# Design review: a minibinder against a DUF1273 family protein

## The starting design and how it sat

The target was a DUF1273 family protein from Streptomycetaceae, possibly one domain of it, and the binder was a 73-residue helical minibinder. All structures and binding effects described here were inferred by computation, not observed.

Target sequence: MRVGITGHRSLSEKTEDMVKEAIRGVVGRQPADELVGVSCIAEGPDAWFAQAVLEHGGRLEVVVPALKYRETLPQRHRPIYDELIGRASEVHQTGLSDADPHAYMVGSEVLVGLADQLIAVWDGGPAHGYGGTADVVTYALRTGIPVRVVWPQGASRD

Starting design: MSRKEAKRKARNEVFRKLKENPDVSDEELFEIQMEVFEEYGIYVDPELLSNPPMLKKLREMAKDYDDYEDLDR

Predicted starting complex, target first:
């Protein structure tokens, strides 16, 4: 099973813990030897998912949405990004130079194209900007990829 | 037909059926999806096809569905 991840990055601290646990639960349902997780390894759900896949014994594949992507990540996240991408079985480049909303959406489209199922950490609401979680969910549904929504009861965006 | 194209065409058929009969129940929409995906040889976990927020999203997308999109994608 090839599983992709998307989701809201800015979550309340309480929501963060609930989402991490829910992600581990969903990942744990898959036979480890058949599991391939696909992530761009942004801060938040992307990274938590990548960690859960590796902890479960699955394979990680990374999508790099732009050449300058790493430089746009928070400095505290860069060591985590480097560790996770270093453990990836494959790395997929879009080849775009600048990390902007267009590049993020192209990266998400590549990710969905590599997946049999998408996990969306998503409140069900509209995107706050182009390439947000709702846009990725819409793209997945248009291409026939099933979506599993992870939004624990009582969760909120900042 | 590639697997990617088969999945897209199956989803488009769901949209066409929903556009033709938009008042189907959530249970009926679940059954439509199961039947269409089976016709295209696509397995999907039934749990993912019955989620109420996703069914609402599908109904919204079906309203804007254009039958000619299938030929251009």
């Amino acid at each position: 099973m090839r599983v992709g991840i998307t989701g809201h990055r800015s979550l309340s601290e309480k929501t963060e813990d609930m989402v991490k646990e829910a992600i581990r639960g969903v990942v744990g349902r898959q036979p480890a030897d058949e599991l391939v997780g696909v992530s761009c390894i942004a801060e938040g759900p992307d990274a938590w998912f990548a960690q859960a896949v590796l902890e479960h014994g699955g394979r990680l594949e990374v999508v790099v949405p732009a050449l300058k992507y790493r430089e746009t990540l928070p400095q505290r996240h860069r060591p985590i990004y480097d560790e996770l991408i270093g453990r990836a079985s494959e790395v997929h480049q879009t080849g775009l130079s600048d990390a902007d909303p267009h590049a993020y959406m192209v990266g998400s489209e590549v990710l969905v194209g590599l997946a049999d199922q998408l996990i969306a950490v998503w409140d069900g609401g509209p995107a706050h900007g182009y390439g947000g979680t709702a846009d990725v969910v819409t793209y997945a549904l248009r291409t026939g990829i099933p979506v599993r929504v992870v939004w624990p009861q009582g969760a909120s965006r900042d | 037909m590639s697997r990617k194209e088969a999945k897209r065409k199956a989803r488009n058929e769901v949209f066409r059926k929903l556009k033709e009969n938009p008042d189907v129940s959530d249970e009926e929409l679940f059954e439509i999806q199961m039947e269409v995906f089976e016709e295209y040889g696509i397995y999907v976990d039934p749990e993912l096809l019955s989620n109420p927020p996703m069914l609402k999203k599908l109904r919204e997308m079906a309203k804007d569905y254009d039958d000619y999109e299938d030929l251009d994608r």

The binder lay across a target helix carrying Thr138, Leu141 and Arg142, the loop from Gly144 to Pro146, and the strand that follows. Its helix 1 met the end of that helix and the loop, helix 3 met Pro146 and the strand, and helix 4 lay against Leu141. Salt bridges reached the target's Arg29, Asp116 and Arg148.

Each variant was compared with the template, meaning the best design up to that point.

## The Leu141 face and helix 1

The first variant combined F30A and M54Q. The binder's Phe30, in helix 2, had no stable target contact, while Met54, in helix 4, lay against the target's Val137, Leu141, Val147 and Val149. The result was a large predicted gain, and this variant became the template.

Gln54 stayed against Leu141 and hydrogen-bonded to the backbone of Val147, while Ala30 remained off the interface. The binder's Asn51 gained a hydrogen bond to the Val149 backbone, Pro53 met Val149 and Leu48 reached Val147, although Asp45 lost its salt bridge to Arg148. An amide can satisfy an exposed strand backbone as methionine cannot, which may explain the gain, but F30A could also have contributed.

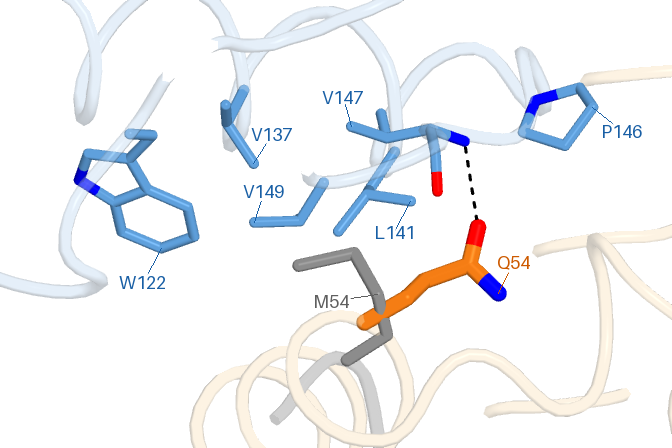
M54Q near the target's Leu141, Val147 and Val149, with the old side chain gray, the new one orange and target residues blue. Each close-up shows one of several predicted models, with close polar atoms joined by dashes; the discussion ignores those that don't recur across predictions.

F15L altered a helix 1 residue that had no persistent contact with the target. It was predicted to be strongly deleterious, and the binder could no longer be placed reliably. Interface contacts did not explain this; the ring may have supported the binder's own fold.

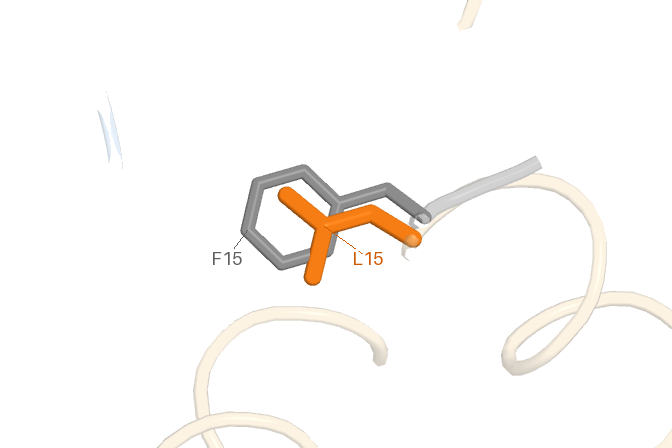
F15L, with no target residue close enough to be drawn.

K7L and R8N were made together in helix 1. Lys7 had formed a salt bridge with the target's Asp116 and touched Gly144 and Ile145, whereas Arg8 only grazed Arg142 and Thr143. A large predicted loss followed. Leu7 kept only Gly144, Asn8 hydrogen-bonded to the Arg142 backbone, and the binder's Glu47 lost its bridge to Arg29. The lost contacts may have outweighed the new bond, though the two mutations could not be separated.

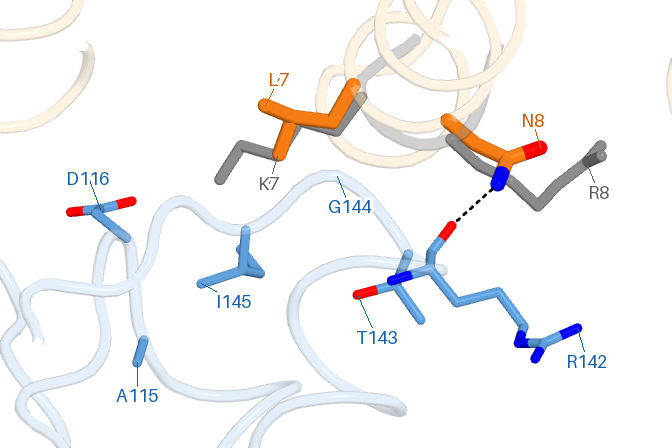
K7L and R8N beside the target's Asp116 and Arg142 to Ile145.

M61Q replaced a helix 4 methionine that rested against the target's Thr138, Leu141 and Arg142. This single mutation gave a large predicted loss, with no dependable binding geometry. Glutamine is similar in length but polar, so this patch probably needed nonpolar cover.

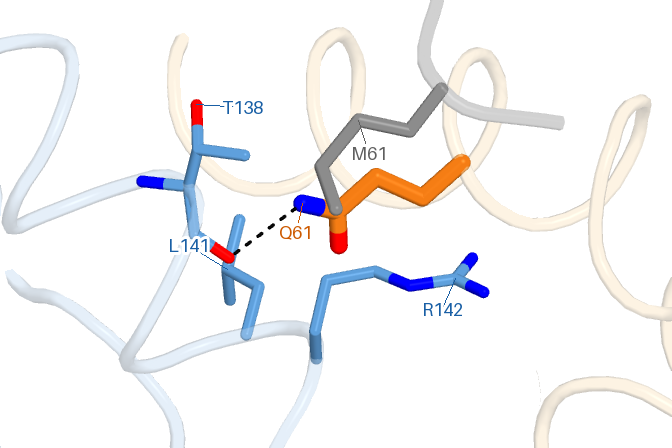
M61Q facing the target's Thr138, Leu141 and Arg142.

The next variant paired K57F with E69P. Lys57, in helix 4, had lain against the target's Trp122 and Leu141 and hydrogen-bonded to Thr138; Glu69, in helix 5, only brushed Arg142. The pair was predicted to be strongly deleterious and left the binder's position uncertain. Phenylalanine cannot make the lysine's hydrogen bond, and proline can disrupt a helix, so either could have been responsible.

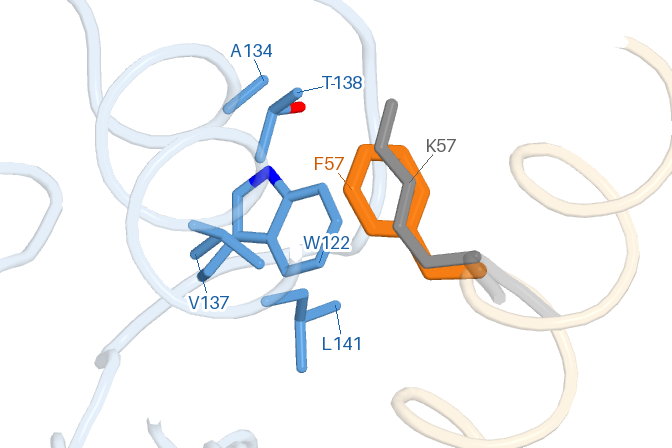
K57F near the target's Trp122, Thr138 and Leu141.

R8E reversed a charge at the margin of the target's Arg142 and Thr143, and the accompanying L58A shortened a helix 4 side chain that touched Leu141. Together they produced a large predicted loss and no trustworthy model of the complex. Alanine may have left a gap beside Leu141, but the charge reversal could not be excluded as a cause.

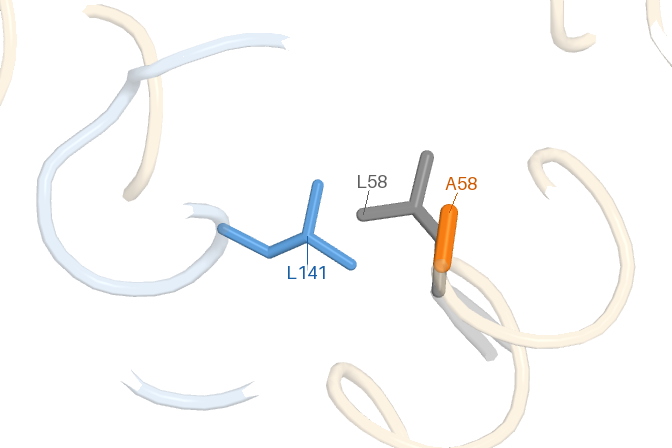
L58A beside the target's Leu141, with the variant overlaid on the template's pose.

## The charged rim and the end of the target helix

E47R and P53N changed a helix 3 glutamate paired with the target's Arg29 and a helix 4 proline touching Val149. The predicted loss was large, and no reliable placement emerged. An arginine facing Arg29 and Arg148 would plausibly be repelled, although the effect of Asn53 was not isolated.

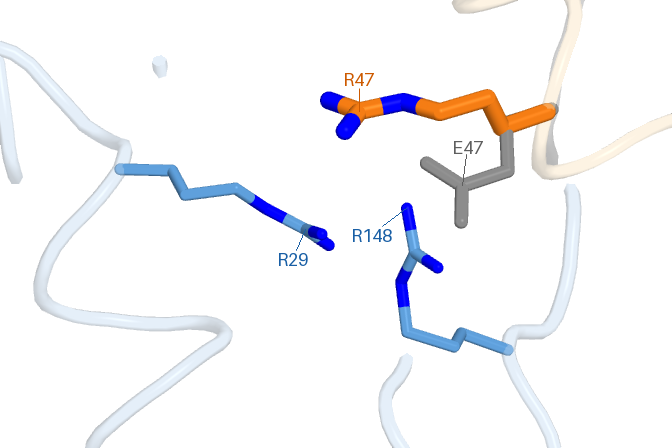
E47R near the target's Arg29 and Arg148, with the variant overlaid on the template's pose.

R11H was combined with D45E. Arg11, in helix 1, had hydrogen-bonded to the backbone of the target's Leu141 and lain along Leu141, Arg142 and Gly144. The loop residue Asp45 made only glancing contact with Arg148. This variant was predicted to be strongly deleterious, with its docking unresolved. Arginine suits the free carbonyls at the end of a helix, and histidine may have been too short to reach them.

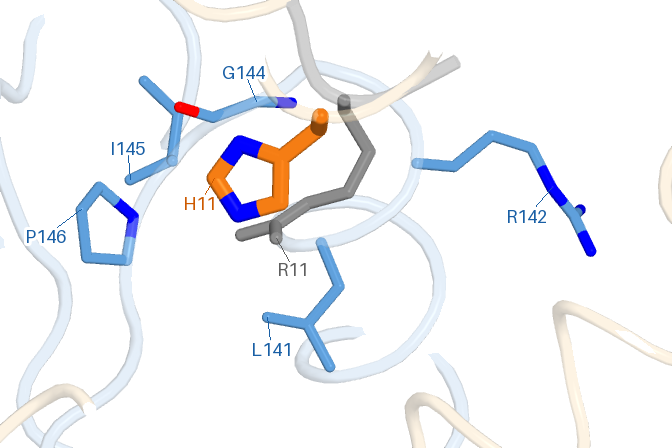
R11H beside the target's Leu141, Arg142 and Gly144.

R11K changed the same arginine, this time alongside K57E, which replaced the lysine contacting the target's Trp122, Thr138 and Leu141. The outcome was a large predicted loss, without a credible bound arrangement. Lysine keeps the charge but lacks arginine's broad hydrogen-bonding group, while glutamate shortens position 57 and reverses its charge. Either change may have mattered.

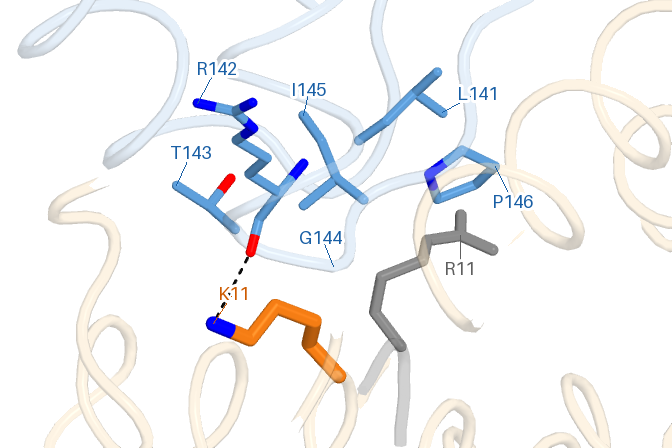
R11K beside the target's Leu141 to Pro146.

R8K and D45E were conservative mutations at two fringe positions, one near the target's Arg142 and Thr143 and the other near Arg148. They were predicted to be neutral, and the template was unchanged. Lys8 stayed marginal, and Glu45 formed a salt bridge with Arg148 while the binder's Glu47 lost its bridge to Arg29, perhaps an even trade. The tolerance of D45E here pointed to R11H as the likelier cause of that earlier pair's loss.

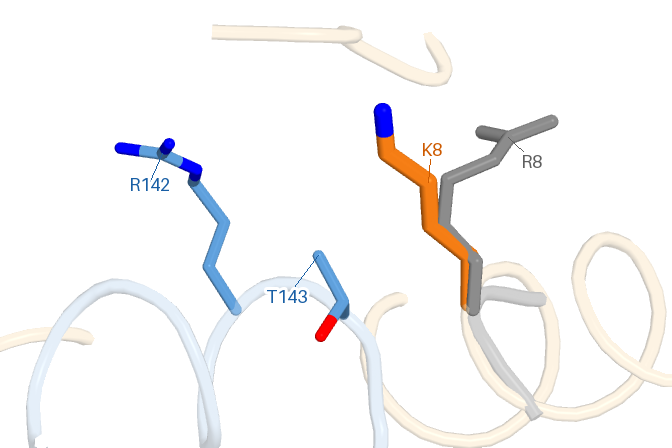
R8K near the target's Arg142 and Thr143.

## The Gly144 to Pro146 loop and its flanks

V44I added one carbon to a binder loop residue that sat against the target's Pro146. It was predicted to be beneficial and was carried into the template. Ile44 touched the same proline, while the binder's Leu48 lost contact with Val147. No new partner accounted for the gain, but the larger side chain may have fitted the proline ring more closely.

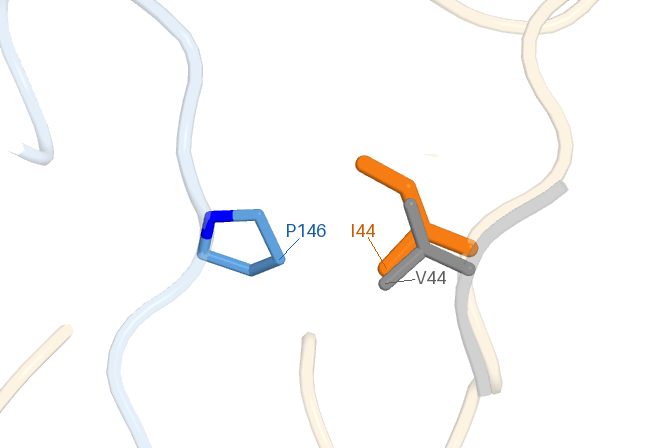
V44I against the target's Pro146.

P53Q and M61Q placed two glutamines in helix 4, where Pro53 had touched the target's Val149 and Met61 had covered Thr138, Leu141 and Arg142. A large predicted loss resulted, and the binding mode was uncertain. M61Q had done the same on its own, so little could be inferred about Gln53.

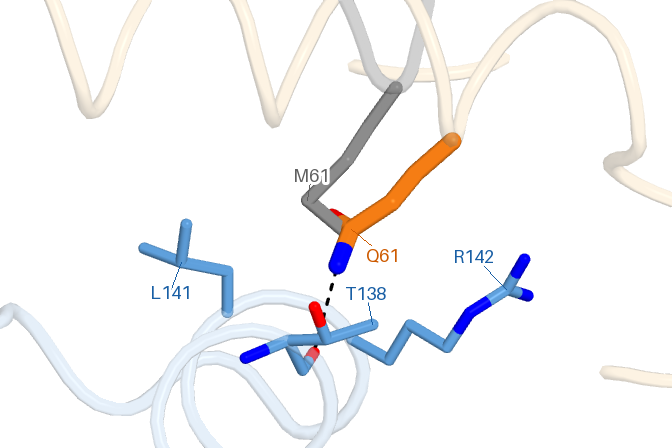
M61Q beside the target's Thr138, Leu141 and Arg142.

F37T removed a helix 2 ring that lay against the target's Gly144. The mutation was predicted to be deleterious. Thr37 made no lasting target contact, and the binder's Lys7 lost Ile145, although Arg11 gained a hydrogen bond to that residue's backbone. Glycine leaves the backbone open to a flat ring, and threonine was probably too small to cover it.

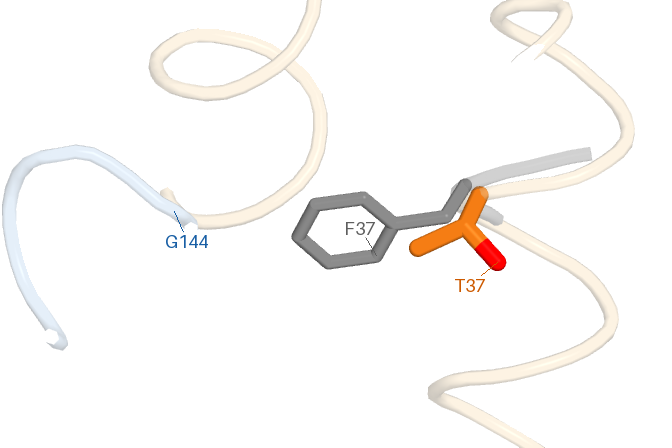
F37T near the target's Gly144.

K7R and L48F enlarged two interface residues. Lys7 had contacted the target's Asp116, Gly144 and Ile145, and Leu48, in helix 3, had touched Gln117, Pro146 and Arg148. The variant showed a predicted loss. Both new residues kept those partners, Phe48 added Val147, and the binder's Lys57 lay against Thr138. The contacts did not explain the result, though the added bulk may have strained the fit.

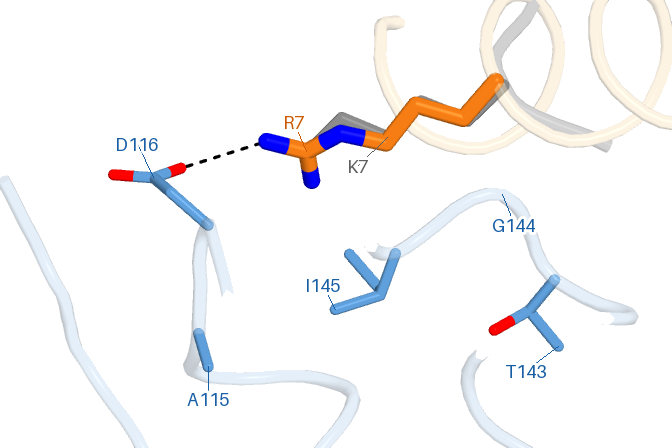
K7R near the target's Asp116, Gly144 and Ile145.

P53K and K63A both fell in helix 4, where Pro53 had touched the target's Val149 and Lys63 had no regular target contact. They brought a predicted gain, and the variant became the template.

Lys53 reached a new patch formed by the target's Trp122, Asp123, Gly124 and Trp151, while Ala63 stayed off the interface. The binder's Lys7 lost Asp116 and Ile145, and Asn51 lost its hydrogen bond to Val149. Lysine's long aliphatic stem suits tryptophan rings, and its charge may suit the nearby aspartate. This was a plausible source of the gain, but K63A was not tested separately.

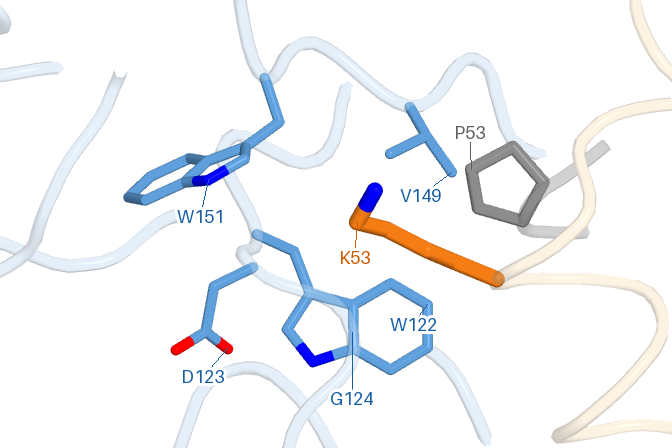
P53K near the target's Trp122, Asp123, Gly124, Val149 and Trp151.

K7F and R11I made helix 1 more hydrophobic. In the template, Lys7 touched only the target's Gly144, and Arg11 lay against Leu141 and Arg142. The pair was predicted to be strongly deleterious, and the binder had no well-defined placement. The end of the target helix may favor long polar side chains, as other replacements at position 11 had suggested, though none was made alone.

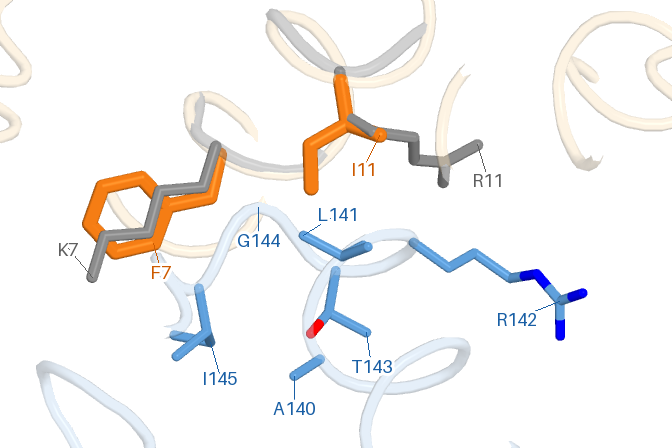
K7F and R11I near the target's Ala140 to Ile145, with the variant overlaid on the template's pose.

## What this target wants from a binder

The best design carried F30A, V44I, P53K, M54Q and K63A. It represented a large predicted gain over the start, and its interface was modelled with confidence.

Final design: MSRKEAKRKARNEVFRKLKENPDVSDEELAEIQMEVFEEYGIYIDPELLSNPKQLKKLREMAADYDDYEDLDR

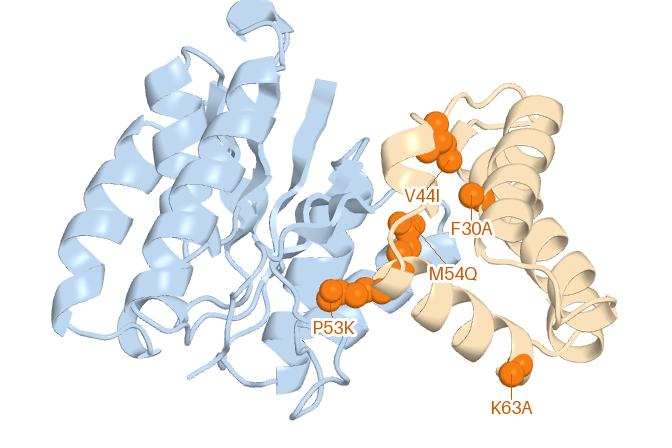
The final complex, with the target pale blue, the binder pale orange and side chains that differ from the start as orange spheres.

The predictions favored surrounding the target's Leu141 with the binder's Arg11, Gln54, Lys57, Leu58 and Met61. Position 61 had the clearest preference for a nonpolar side chain, while position 54 accommodated an amide that bonded to the Val147 backbone. Along the target loop, they favored an aromatic ring at binder position 37 over Gly144, and Ile44 with Leu48 around Pro146. At the edges, they supported Glu47 facing Arg29 and Arg148, and Lys53 reaching Trp122 and Trp151. The preferences at positions 7, 11, 47, 48, 53, 54, 57 and 58 rested on paired mutations and were less certain.

The predictions argued against making Met61 polar, shrinking Phe37, or replacing Phe15 with leucine despite its distance from the target. More tentatively, they disfavored replacing Arg11 or Lys57, shortening Leu58, placing a positive charge at position 47, and enlarging positions 7 and 48 together. An added contact or salt bridge was not in itself a sign of better predicted binding.